Mutations in a minibinder against SJCHGC08557

The target is the SJCHGC08557 protein from Platyhelminthes, possibly a single domain of it.

Target sequence: MMVKDKNRPKPPMKPYACFVQVIREEHRKKHPTENVIFSEFSKKCAEKWKLMNMEQRKCFEEMAKLDTERFNREMAHYIPPVRMRRGRRRKRIKDPSMPKRSWSAFFFFCDAFRSKIRSEHPDWKVSDIAKELGRRWEECSDKEKYEQRAQNDKLRYEQDMQKYKGWLVCSDKTCSN

Starting minibinder: GPGPLTREERLEELFEQMQEAMPNVAEVEPDITEEQKEEALKAFRKFLEDVPEDAPINEIQDQLFDLMFDILLT

All structures and binding outcomes here are computed predictions, and none has been measured experimentally.

Step 1 introduces L72W+T74V at the binder's C-terminal end, and predicted binding deteriorates. L72 only grazes target K14, and the larger tryptophan finds no stable partner, while V74 rests against target P11 as the threonine did. The binder shifts, losing the hydrogen bond from its N24 to target S42 and the packing of its F65 on target V20. The starting sequence remains the working design.

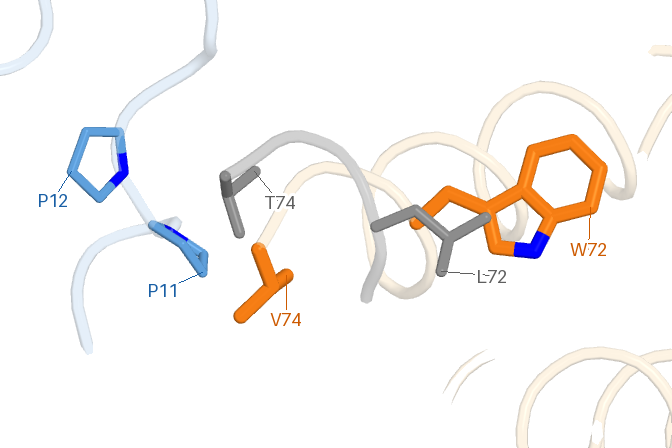
T74V and L72W near target P11 and P12, with old side chains gray, new ones orange and target residues blue. In every panel, a dashed line is a polar contact in that particular model; the text goes by what most predictions agree on, which may be fewer bonds.

In step 2, N24Y+F69I gives better predicted binding than the working design. In the binder's first helix, N24 hydrogen-bonds to target S42 and the S39 backbone; tyrosine gives up these bonds and lies against target K43, whose long aliphatic stem suits an aromatic ring. In the third helix, position 69 moves from target A17 and V20 to Q21. The binder resettles with its L5 against target K131. Either mutation could be responsible, and both are carried forward.

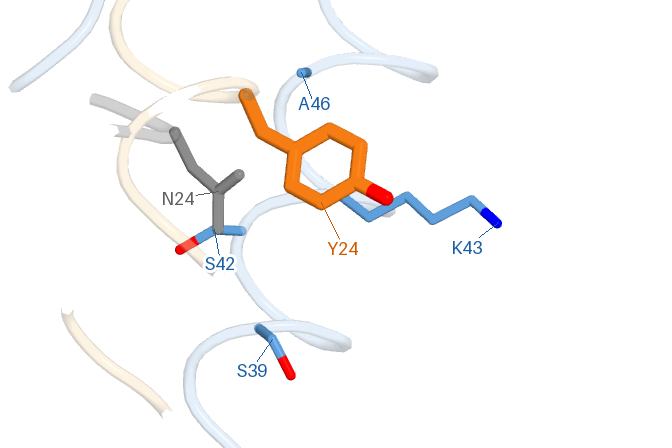
N24Y beside target S39, S42, K43 and A46.

Step 3, E8N+E16W+E53D+Q61M, leaves predicted binding about as it is. Binder W16 still covers target R114 and V126 but cannot keep the glutamate's salt bridge to R114. M61 trades a hydrogen bond to the target V36 backbone for packing on N35, V36 and F38. Binder N8 leaves target F106, and position 53 stays out of contact. Gains and losses may cancel in the shifted pose, and the mutations are set aside.

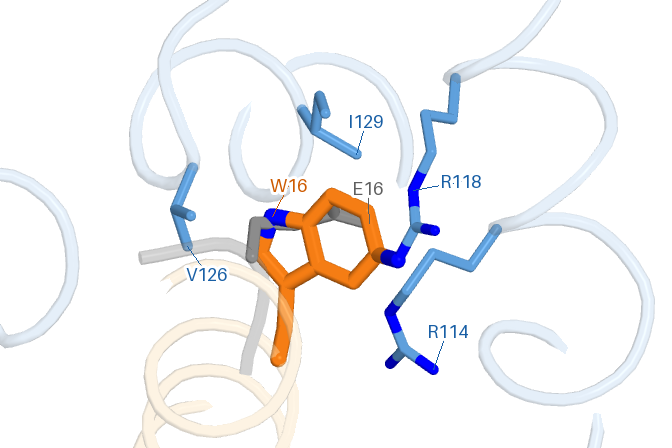
E16W with target R114, R118, V126 and I129.

After E13K+Y24W+D50S+D66Y in step 4, predicted binding remains comparable. The broader W24 ring spans target S42, K43 and A46, but the binder moves, and its K13, S50 and Y66 have no lasting partners. This costs position 13 its contact with target V126 and position 66 its salt bridge to target R24, suggesting that the bridge is dispensable or its loss is offset. The working design is unchanged.

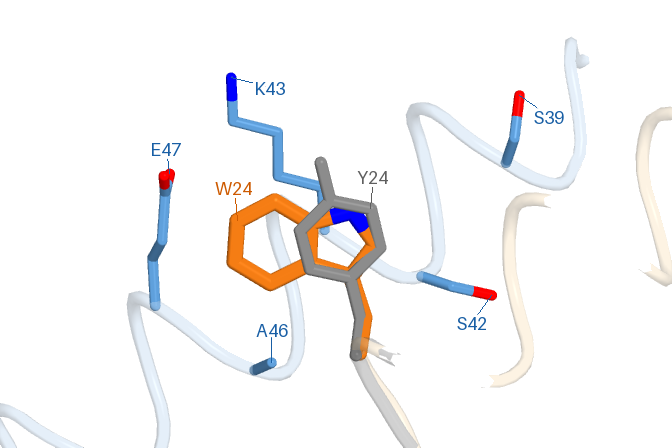
Y24W near target S39, S42, K43, A46 and E47, with the old binder laid onto the new pose.

The step 5 variant, L14M+R45L+K46E+E49D, is predicted to bind worse than the working design. In the binder's second helix, R45 pairs with target D111, and both R45 and E49 lean on target W103. Leucine cannot supply the charge, aspartate has less reach, and both lose contact as the pose shifts. Binder M14 gains target F38, while E46 finds no partner. Release of the second helix is a plausible cause, and the set is dropped.

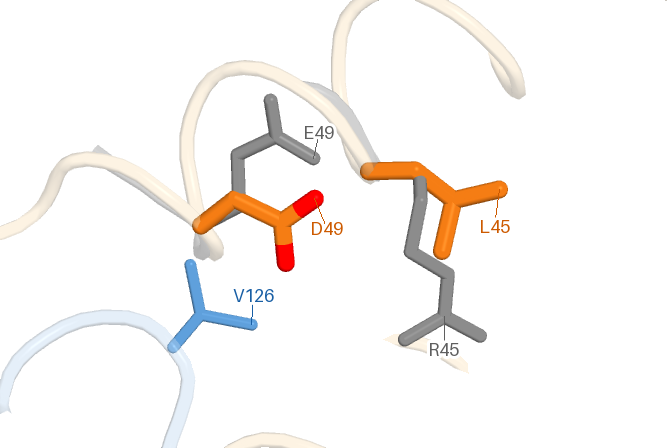
E49D and R45L, with target V126 drawn and the old binder laid onto the new pose.

Step 6, E13R+V25T+D50S+L73F, weakens predicted binding. Binder F73 preserves the leucine's packing on target Y16 and A17 and its backbone hydrogen bond with K14. Binder R13 loses target V126, and T25 and S50 make no steady contact. The pose shifts and the salt bridge from binder E16 to target R114 breaks, but similar losses are tolerated in step 4, so the contacts do not explain the decline. Nothing is retained.

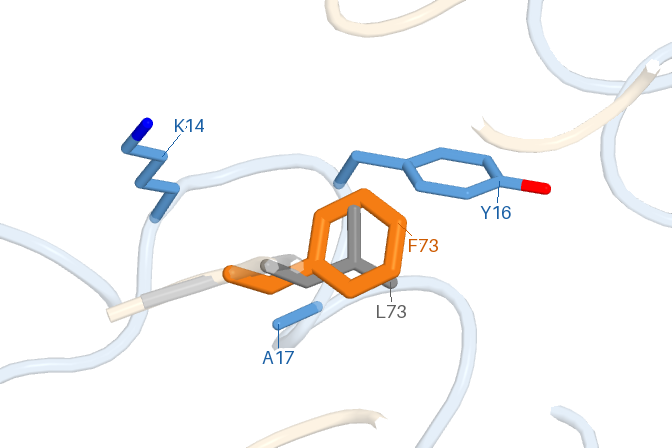
L73F against target K14, Y16 and A17.

With P52M+D70F in step 7, predicted binding stays comparable. Binder position 52 lies in a loop and has no steady target contact with either side chain. In the third helix, F70 exchanges a salt bridge to target K10 for packing on P11. A ring against proline may make up for the lost charge pair, although the pose also changes. The working design stands.

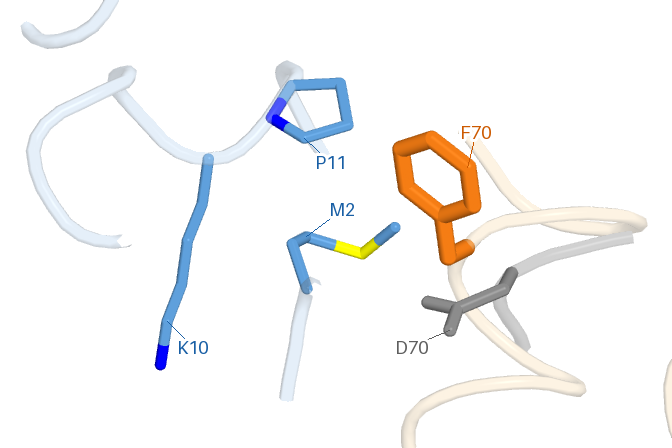
D70F near target M2, K10 and P11.

In step 8, R45K+L48F+F65M+L73Y makes predicted binding far worse than that of the working design. Despite keeping the positive charge, binder K45 holds neither target D111 nor W103, and F48 finds no partner. Binder M65 still touches target R24, F38 and F41 but loses V20, while Y73 retains the leucine's contacts. Losing both the broad arginine head and the ring at 65 may loosen two helices at once, and the binder shifts. These mutations are discarded.

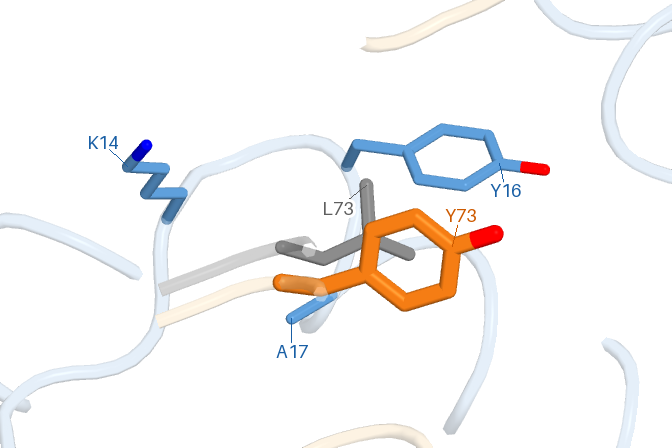
L73Y against target K14, Y16 and A17.

Step 9, E8M+E49V, has no clear effect on predicted binding. Binder M8 sits on target F106 just as the glutamate did. V49 extends the contact with target W103 to R101 and F107, a largely aromatic patch that can accommodate a nonpolar side chain. The wider contact brings no evident advantage, and neither mutation is kept.

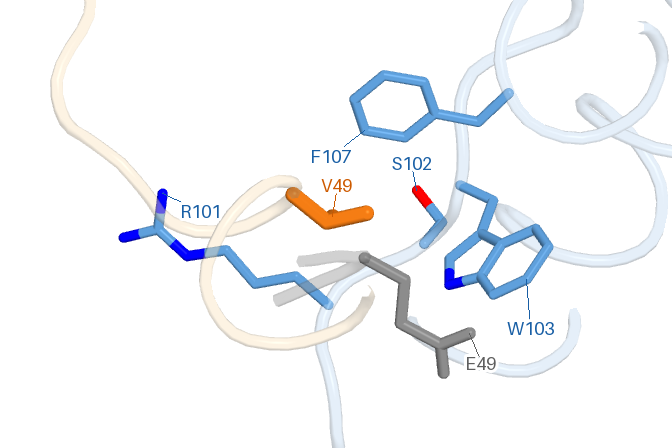
E49V with target R101, S102, W103 and F107.

After E16I+A26K+E49R+D66E in step 10, predicted binding improves. Binder I16 gives up the salt bridge to target R114 but packs on R114, V126 and I129, a compact hydrophobic fit, while binder E20 pairs with target R118. The longer E66 keeps the bridge to target R24 and adds a hydrogen bond to Q21. Binder R49 moves from target W103 to R101, and K26 makes no steady contact. The isoleucine fit is a plausible contributor but is not tested alone. All four enter the working design.

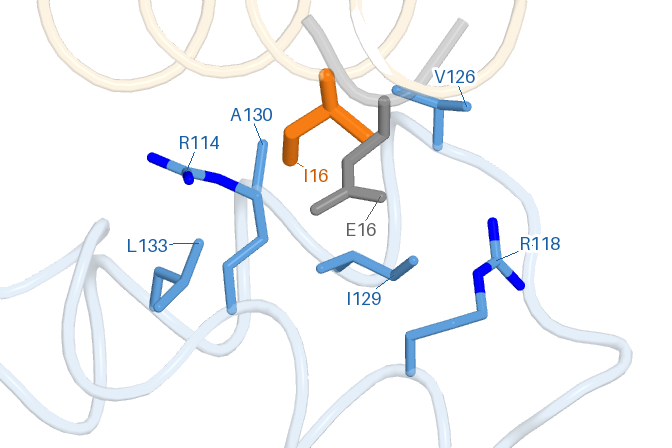
E16I among target R114, R118, V126, I129, A130 and L133.

The step 11 variant, M18H+K46D, is predicted to bind better than the working design. Binder H18 replaces methionine against target F38, offering a ring to a ring. Binder K46 has no steady partner, whereas D46 rests against target K100. Reversing this charge probably suits the basic target stretch at K100 and R101, although the histidine may contribute too. Both are carried forward.

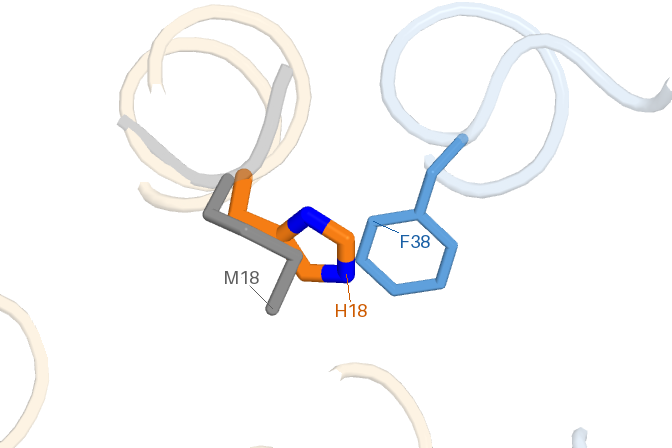
M18H beside target F38.

Step 12, E13M+R45Y+D46E+E66W, lowers predicted binding. Binder Y45 packs on target W103 and F107 and hydrogen-bonds to R114, removing a like-charge approach but also the salt bridge to D111. E46 only brushes target K100, which binder R49 and D50 also cease to pack against. Binder M13 keeps the glutamate's contacts. W66 reaches target M13 and Q21, where E66 has by now only faint contacts. The added aromatic packing apparently fails to repay the losses around the second helix, and the set is rejected.

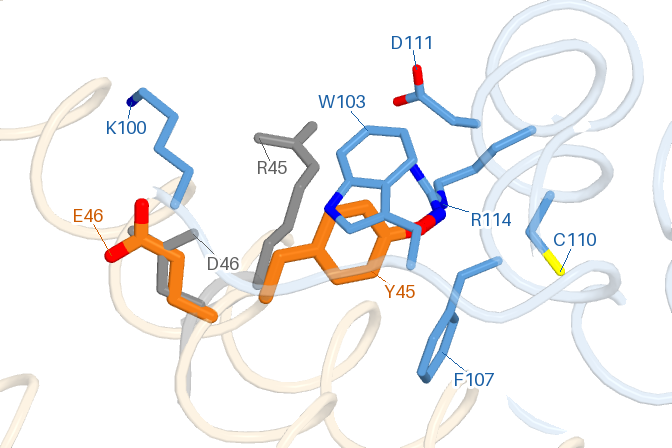
R45Y and D46E with target K100, W103, F107, C110, D111 and R114.

With Q19Y+D50Y in step 13, predicted binding deteriorates. Binder position 19 is peripheral with either residue. D50, however, now forms a salt bridge with target K100 and a hydrogen bond to the R101 backbone, and tyrosine retains only a glancing contact with R101. This is the likelier cause; D50S is tolerated in step 4, but the aspartate is then scarcely engaged. The working design is kept.

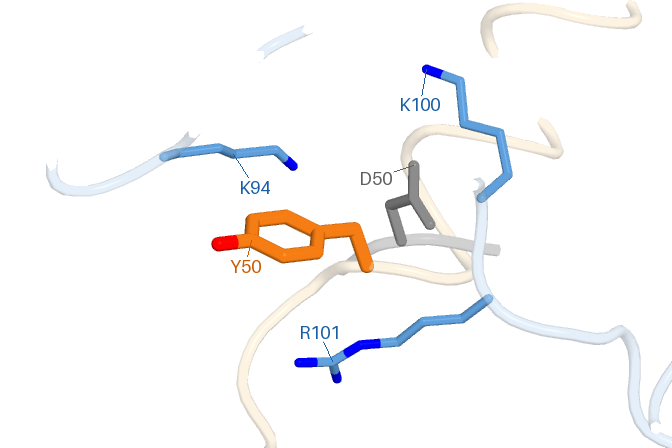
D50Y near target K94, K100 and R101.

In step 14, E9R+E12D+F15L+E53P gives worse predicted binding than the working design. In the first helix, binder E9 and E12 form salt bridges with target K131 and R114, and F15 lies against R114. Reversing one charge, shortening the other acid and removing the ring eliminates all these contacts. P53 has no partner either, and the binder's N-terminus leaves target K131 as the pose shifts. Lost charge complementarity probably contributes, and none of the mutations is adopted.

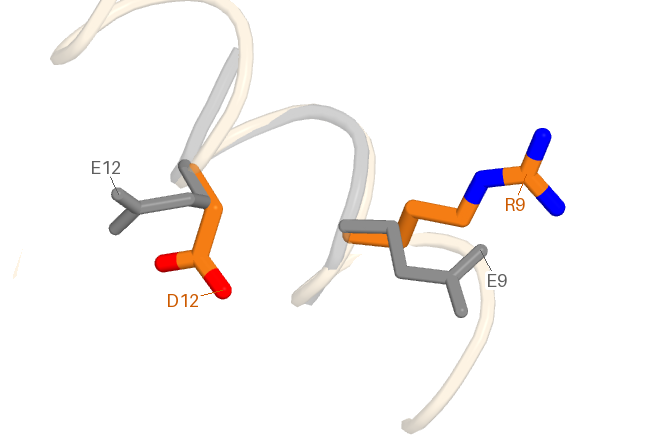
E9R and E12D, with the old binder laid onto the new pose and no target residue close enough to draw.

Step 15, P4A+Y24E+R49E+L73I, weakens predicted binding. Binder A4 keeps its backbone hydrogen bond to target K131, but E24 loses target S42. The β-branched I73 loses target Y16 and the backbone bond with K14. Binder E49 exchanges target K100 and R101 for F107 and the S104 backbone, keeping W103, while binder R45 loses its bridge to target D111. With losses at several sites, no single cause stands out, and the set is not kept.

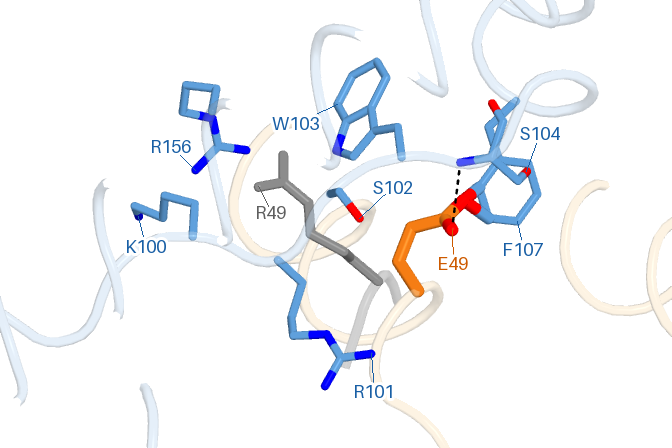
R49E with target K100, R101, S102, W103, S104, F107 and R156.

The best design is the one from step 11, carrying E16I+M18H+N24Y+A26K+K46D+E49R+D66E+F69I. It is predicted to bind far better than the starting design, and its interface is modelled with confidence.

Final minibinder: GPGPLTREERLEELFIQHQEAMPYVKEVEPDITEEQKEEALKAFRDFLRDVPEDAPINEIQDQLFELMIDILLT

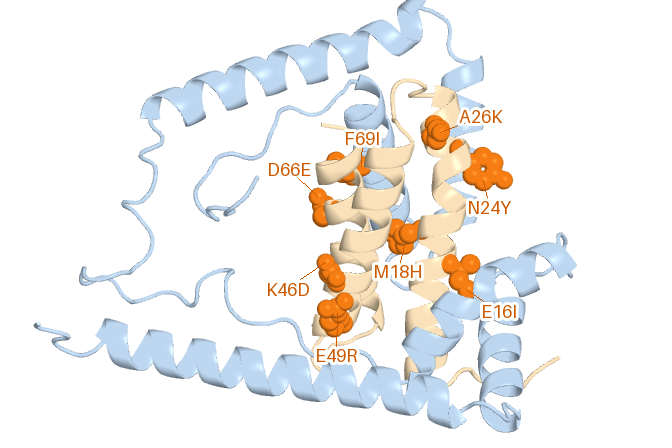
The final complex, with the target pale blue, the binder pale orange and side chains that differ from the start as orange spheres.

The predictions favor a binder that combines fitted nonpolar contacts with acids facing the target's basic residues, though grouped mutations make each preference an inference. In the first helix, they favor glutamates at 9 and 12 for target K131 and R114, isoleucine at 16 for V126 and I129, and an aromatic ring at 24 over K43. Binder H18 and F65 meet target F38, I69 lies on target M13 and A17, and L73 rests on target Y16 and A17 with its backbone bonded to K14.

In the second helix, the predictions favor arginine at 45 for target D111 and W103, and aspartates at 46 and 50 for target K100. Binder position 49 accommodates valine or arginine, and the salt bridges from 66 and 70 appear negotiable. They argue against replacing binder R45, F65 or L73, even with similar residues, against reversing or shortening the acids at 9 and 12, and against adding bulk at 50 or 72.